Researcher: The target is a DNA-directed DNA polymerase, or possibly one domain of it: MLHVDLDQFIAAVEILRRPELAGRPVIVGGRGDPTERAVVSTASYEARAFGVGSGMPLRVAARKVPDAVFLPVDAEAYLAASDTVMGTLKARPGAVVQVLGWDEAFVGVETEDPEAYAKDLQAAVLEAARLHCSVGIGDTLIRAKNATDFGKPAGIFRLTARNWLDVMGARPTKELWGVGNRISARLAKLGISTVAELAAADPQALVPEFGPKMGPWYAQLGRGDGTAEVDDTPWVARGHSRETTFQQNLTEPEQVLDAVRQLTADVLKDVAAEGRPVIGLTLKVRYAPFTTKTHARKIPETADGGEVLARALDLAAAIEPGRPIRLLGLRAEMTMPDDARKGHTPTRGGW

The starting design is a 94-residue minibinder: MDDFFDFDDDLDDDDDFDDSFRDLREDFKWLLDSLGDSSGFRRFLRNLFREFLENFKKFFKEDDDEEFKEDFEEYKEDLLDFFEELFEIFERRR

Co-folded model of the target and the binder:
């Protein structure tokens, strides 16, 4: 199987539109003005080399990389480029494609020459979208996903049972896809700091810390073993939500009820466009200065907006009287189609 | 899905002095709870949020950006607005 990752996706799309940016530090965020309050959405590899990352204030990024080019977020352009890439992947011979986001996917395929398939795939993406991608090859999802990092940029790298420990073995466990800082810290308390140590661990020795399902599963990750199937089930929205942050906190009960009515009307527009009945509501309340509470209720299945509104107003009774309100939010949960539920079966590994 | 282990990774934060990181995590969970059971898109948003949160925590601790610390709540709102925009984009694709 293959893992496909677009190299510097957002920056690469911007460079297609402005080729003079190639090789320069490019930072995308907000309106592209580092004097305004906003955060970095993404950065080119050249900017990342200076420690710029997603979530960094644009002003901090400008101090770290004074010669960076700052660009506004253009989500429509990025979506269009992503659609072209994902359509190209789905058109590849024998491909089963699991889209992981706008810039990466798994491609399941049966081939005797996966490196040749990966080269043809890269060429097809470059032809259709003018974008470079890196490809990880593996016989499991973890091997394919982790292999991609070693081929960047624009390269191909393969992980197998034979070379897994040679490549990954000395690395910290947090470099495994599915193992972050917290799980890595918990493994370290058991004397397991490297991928090789995790691969050699007795799966039963992990059970007291992680339980009978996850303990053996982490040991399996350490060996690079696991799921070898790509799940191409389309995602379906479970619900729709709207929220409002008030410039002046709400203090009057009628202001609160009017805000709930407006939120409900906005959510119902989204629900109507989706076309599925409502089965639950959740009200989010943020009291000043910063205390958030949620109140949820299952409701009988309904397509009647008046019934939804009545149930939303019922939930508003849970709001504490006399406390100033900074934010209100409403979510409507809808029925799920049967094929979306059937095609998405949780497995060990939870992905 | 009570056994989503990567939320444990994303949200394991010592914030004894700032409950705002807990609320940021809960606001992101609010967004995720609107998603269906598609593991691909849900996993993408969780991984991206983890990257943002880790960087955001580092930048909060830096001493050389007084404006970031003064505008902390507003920066958290901007981060969540970005994720809401991503969610809307992916809704339009399906």

How does it sit?

Modeller: Its first helix lies against the target strands bearing Lys284 and Arg331, its second reaches the target's Ser54 loop and Gly101, and its third runs past target Arg37, Trp102 and Trp235. All structures here are computed, and every verdict on binding is a prediction, not a measurement.

Researcher: What about the binder substitutions F5H and Y75K? Phe5 touches target Trp217 and Trp351, while Tyr75 covers target Arg37 to Val39 and Pro57 and hydrogen-bonds to Arg59.

Modeller: This mutant is predicted to be harmful, so the start remains the reference, the best design so far. His5 has no stable partner, and Lys75 keeps only Pro57 while bringing positive charge near Arg59. Lost aromatic packing and repulsion may both contribute.

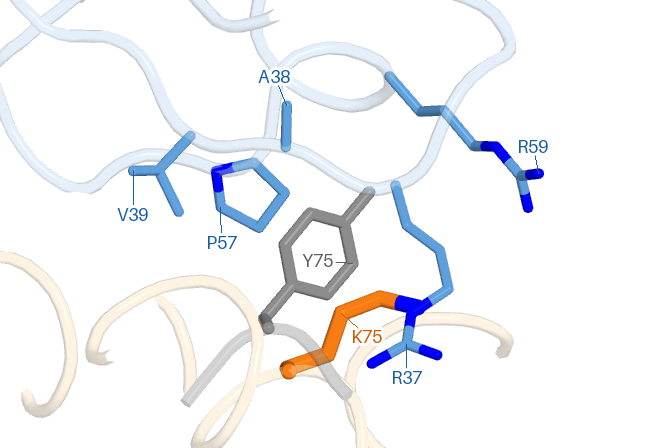
Y75K is shown with the old side chain gray, the new one orange, and target residues including Arg37, Pro57 and Arg59 blue. These views use one predicted model apiece and draw its polar contacts as dashes; the text goes by what most predictions agree on, which may be fewer bonds.

Researcher: And L35E, E77D and E84R? On the target, Leu35 touches Trp235, Glu77 pairs with Arg326, and Glu84 sits near Glu243.

Modeller: They are predicted to be harmless, leaving the reference unchanged. Asp77 keeps its salt bridge and Arg84 gains one to Glu243, though near target Arg286. Glu35 loses Trp235, perhaps cancelling any gain.

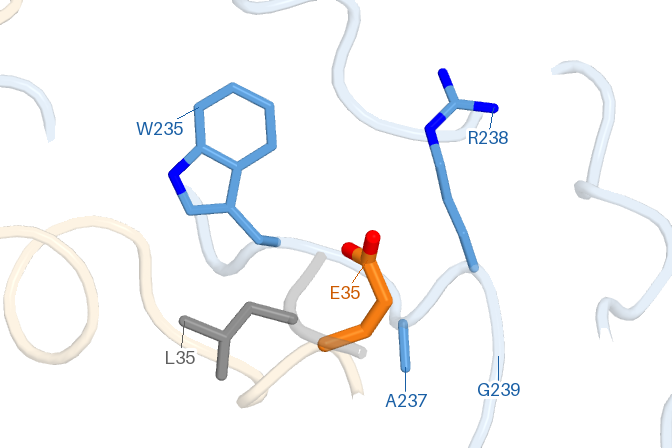
L35E appears beside target Trp235, Ala237 and Arg238.

Researcher: How about D23N and S34D? Asp23 grazes target Phe290, and Ser34 bonds backbone to backbone with target Arg238 and Gly239.

Modeller: Little change is expected, and the reference stays. Asn23 bonds to Phe290's backbone, and Asp34 engages target Ser241 and Arg331. Binder Asp33 loses its own Arg331 bridge, suggesting a simple trade.

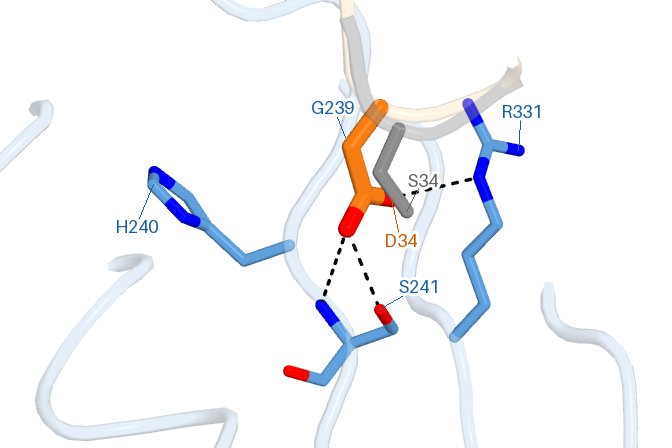
S34D is drawn with target His240, Ser241 and Arg331.

Researcher: Take D27E and F41S. Asp27 bridges to target Lys284 and Arg286, and Phe41 brushes target Leu100 and Trp235.

Modeller: The pair is predicted to be harmless, but isn't kept. The longer Glu27 retains both bridges and reaches target Thr292, while Ser41 has no lasting contact. The binder shifts and its Ser34 loses its backbone bonds, which may offset the additions.

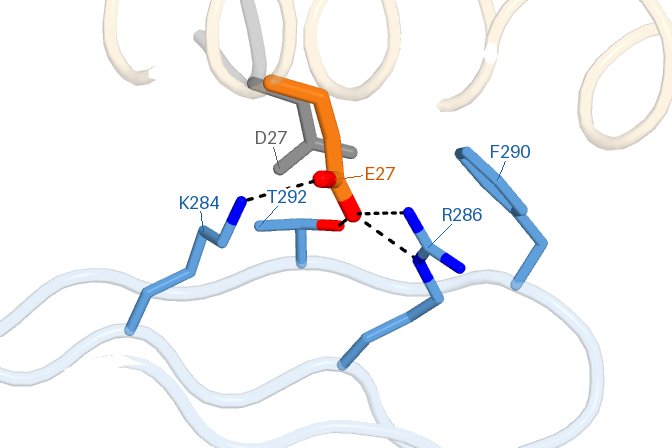
D27E is shown with target Lys284, Arg286 and Thr292.

Researcher: What of D6E, F41Q and E84R? Asp6 has no regular partner, Phe41 skims target Leu100 and Trp235, and Glu84 faces target Glu243.

Modeller: These are expected to help, and the mutant becomes the reference. Glu6 and Gln41 make only glancing contacts, while Arg84 turns repulsion from Glu243 into a salt bridge, despite nearby target Lys284. That is a plausible reason, but E84R brought no net gain with its earlier companions.

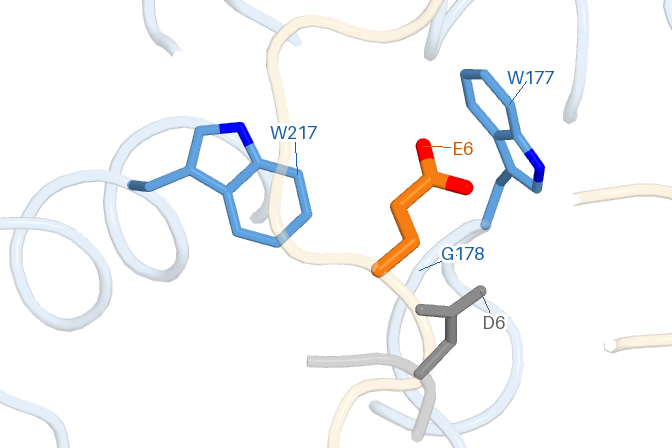
D6E appears with target Trp177, Gly178 and Trp217, the old binder overlaid on the new pose.

Researcher: And N55L, F59Y and E67N? On the target, Asn55 bonds to Ser54's backbone, Phe59 rests on Pro57 and Val60, and Glu67 pairs with Arg59.

Modeller: Together they are expected to hurt, so they are dropped. Leu55 meets target Gly53 and Tyr59 extends to target Met56 and Lys64, but the hydrogen bond and salt bridge disappear. Extra packing apparently cannot replace them.

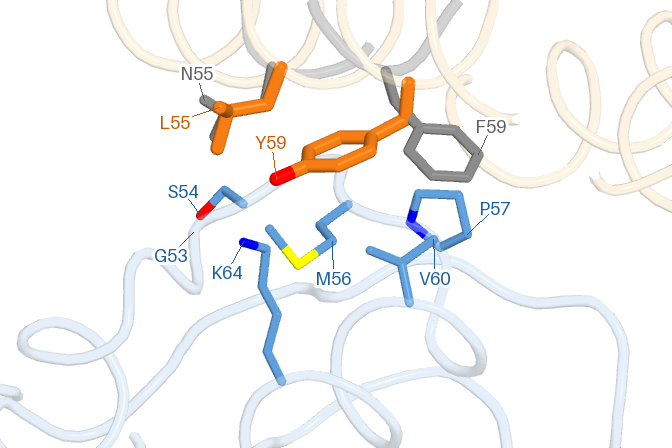
F59Y and N55L are drawn with target Ser54, Pro57 and Val60.

Researcher: Consider F5M and E77Y. Phe5 now touches target Trp351, and Glu77 meets target Phe290 and bridges to Arg326.

Modeller: The reference stands, as this mutant is predicted to be harmful. Met5 finds no stable contact, and Tyr77 offers Arg326 packing and a hydrogen bond but no opposite charge. Either loss could be responsible.

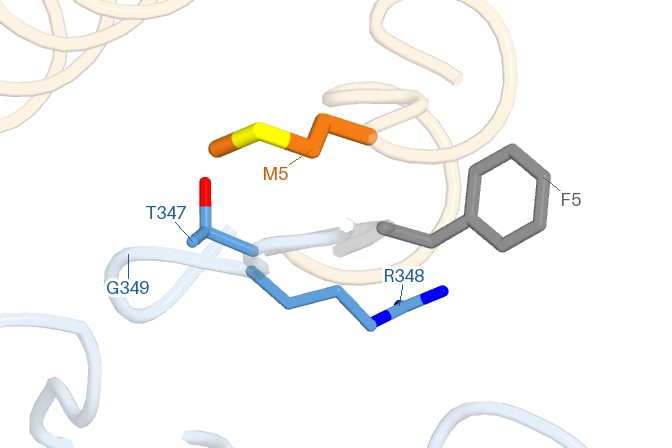
F5M is shown with target Thr347, Arg348 and Gly349, the old binder overlaid on the new pose.

Researcher: What about D2H and R43D? Asp2 has no settled contact, and Arg43 leans on target Trp177.

Modeller: This pair is predicted to be helpful and joins the reference. His2 only grazes target His344, while Asp43 hydrogen-bonds to Trp177 and touches target Trp351. A carboxylate can accept a bond from tryptophan's ring NH, which may contribute, though neither substitution is isolated.

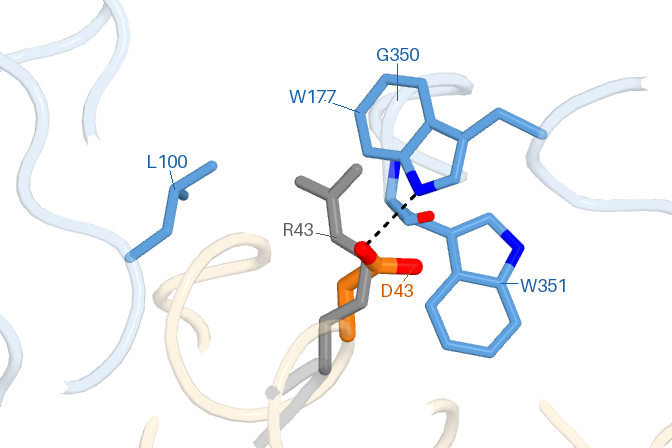
R43D appears with target Trp177 and Trp351.

Researcher: And F44Y with D78A? Phe44 lies on target Leu100 and Gly101, while Asp78 bridges to target Arg37 and touches Ala38.

Modeller: The combination is expected to help and carries forward. Tyr44 keeps the ring's contacts, reaches target Glu104 and hydrogen-bonds to target Asp103. Ala78 retains only Ala38. The added hydroxyl plausibly suits this patch's polar edge.

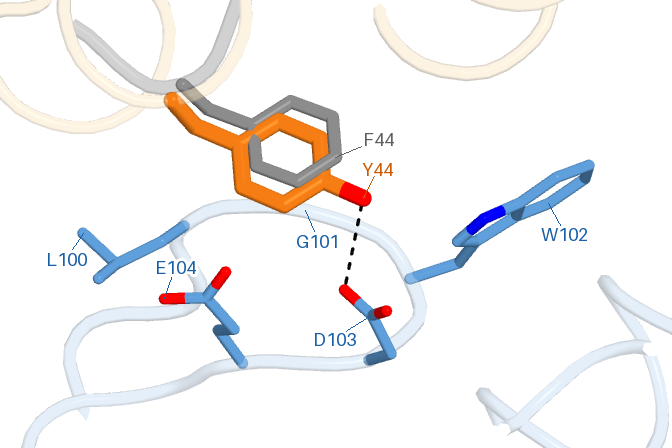
F44Y is drawn with target Leu100, Gly101 and Asp103.

Researcher: How do D10N, S39T and Y44L fare? Asp10 skims the target around Gly180, Ser39 brushes target Gln98, and Tyr44 sits as just described.

Modeller: They are predicted to be harmful and are discarded. Asn10 and Thr39 lack steady partners, Leu44 meets target Gly101 and Trp102 without the Asp103 bond, and the binder shifts. That fits a role for tyrosine without proving it.

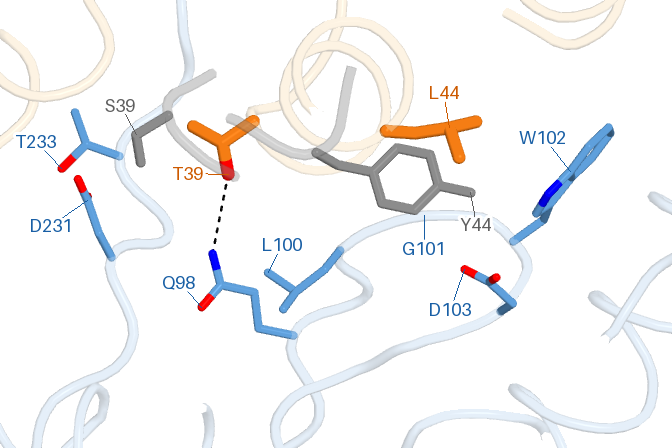
Y44L and S39T are shown with target Gln98, Trp102 and Asp103.

Researcher: Take D13E, W30D and D33E. On the target, Asp13 contacts Asn181 and Arg182, Trp30 spreads across Ser241, Lys284 and Arg331, and Asp33 pairs with Arg331.

Modeller: This mutant is predicted to be harmless, though it doesn't replace the reference. Glu13 and Asp30 lose their partners, and Glu33 merely grazes target Arg238. The contacts don't explain why so much loss is tolerated.

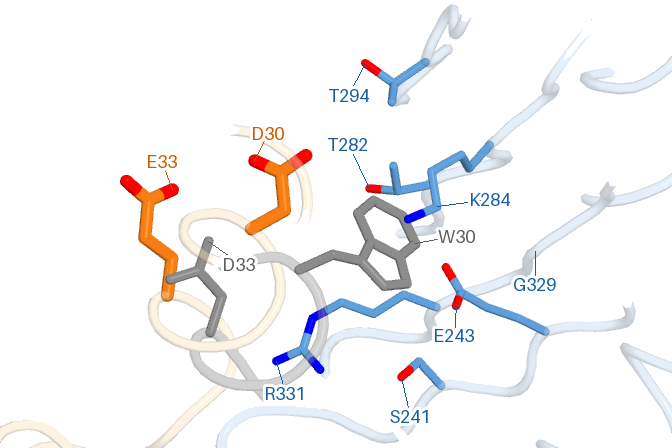
W30D and D33E appear with target Ser241, Lys284 and Arg331.

Researcher: What of F59V, D71N and R93M? Phe59 touches target Val60, Asp71 bridges to target Arg37, and Arg93 meets target Leu79, with polar links to Ser82, Asp83 and Gly101.

Modeller: They are expected to help, giving a new reference. On the target, Val59 contacts Met56, Pro57 and Val60, Asn71 hydrogen-bonds to Arg37, and Met93 lies against Leu79 and Trp102. Better nonpolar fit may outweigh the lost bridges, but the credit can't be divided.

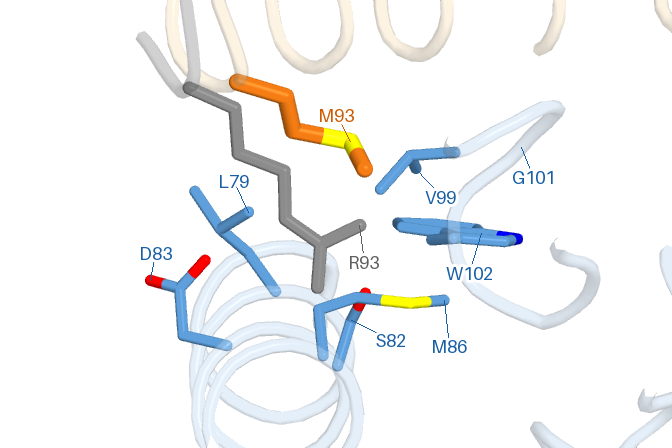
R93M is drawn with target Leu79, Asp83 and Trp102.

Researcher: And E77Q, L86Q and E91Q? On the target, Glu77 now pairs with Arg286, Leu86 touches Trp102, and Glu91 rests on Trp235 near Glu274.

Modeller: They are expected neither to help nor to hurt, so the reference holds. Gln86 keeps Trp102, and Gln91 hydrogen-bonds to target His240 and Glu274. Gln77 loses the bridge, possibly balancing the relieved repulsion.

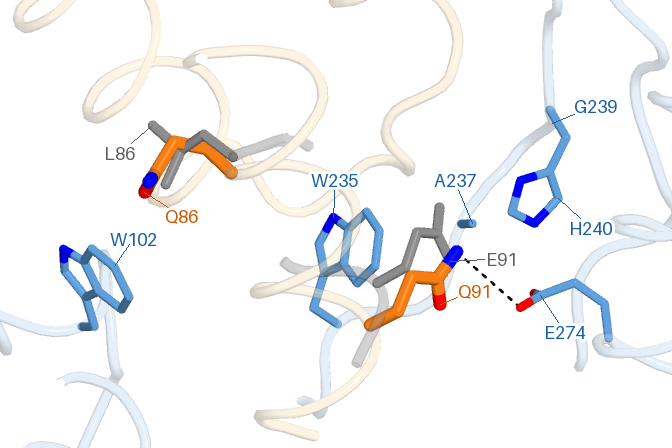
E91Q and L86Q are shown with target Trp102, His240 and Glu274.

Researcher: Consider G36D and I89V. Gly36 makes a backbone bond with target Val236, and Ile89 touches target Ala75, Leu79 and Trp102.

Modeller: The pair is predicted to be harmless and isn't adopted. Asp36 keeps the bond and adds a bridge to target Arg341, while the smaller Val89 loses Ala75. These effects may cancel.

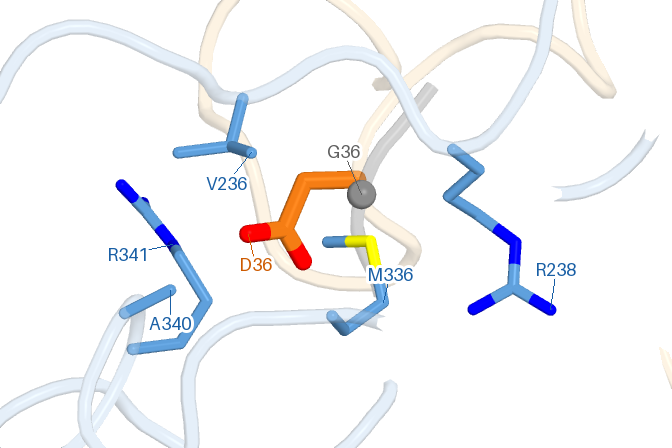
G36D appears beside target Val236 and Arg341.

Researcher: How about D3L, D27Q and F68I? On the target, Asp3 brushes Lys213, Asp27 pairs with Lys284 and Arg286, and Phe68 touches Pro57.

Modeller: No real change is expected, and the reference stays. Leu3 makes only faint contacts, Gln27 trades its bridges for a hydrogen bond to Lys284, and Ile68 adds target Arg59 and Val60. Binder Asp23 picks up Arg286, perhaps compensating.

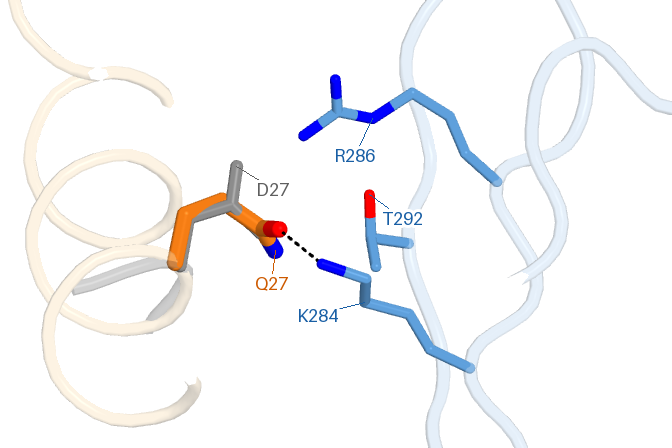
D27Q is drawn with target Lys284, Arg286 and Thr292.

Researcher: Which design is best overall?

Modeller: The one carrying D2H, D6E, F41Q, R43D, F44Y, F59V, D71N, D78A, E84R and R93M. Its interface is confidently modelled and predicted to be far better than the start's: MHDFFEFDDDLDDDDDFDDSFRDLREDFKWLLDSLGDSSGQRDYLRNLFREFLENFKKVFKEDDDEEFKENFEEYKEALLDFFRELFEIFERMR

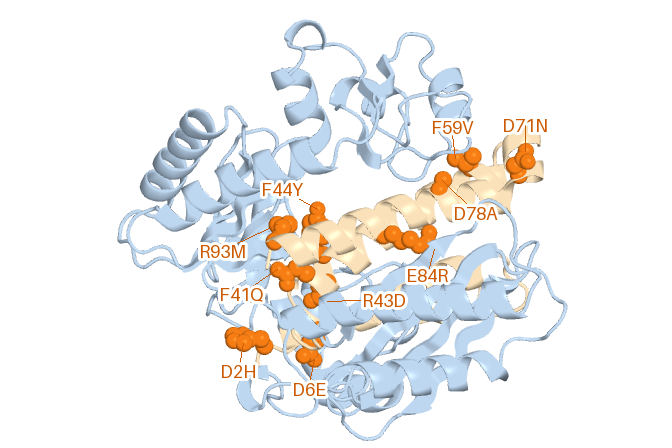
The final complex shows the target pale blue, the binder pale orange, and side chains changed from the start as orange spheres.

Researcher: What does this target want from a binder?

Modeller: The substitutions come in groups, so individual preferences are inferred. The predictions favor tyrosine at binder position 44 to bond with target Asp103, aspartate at 43 near target Trp177, and arginine at 84 opposite target Glu243. They favor nonpolar side chains at 59 against the target's Pro57 patch and at 89 and 93 against target Leu79 and Trp102. They also favor keeping aromatics at 5 and 75, hydrogen-bonding amides at 55 and 71, and an acid at 67 by target Arg37 and Arg59. Binder positions 27 and 30 look tolerant despite their contacts. The predictions advise against lysine beside target Arg59, leucine at 44, and giving up the polar contacts at 55 and 67 together.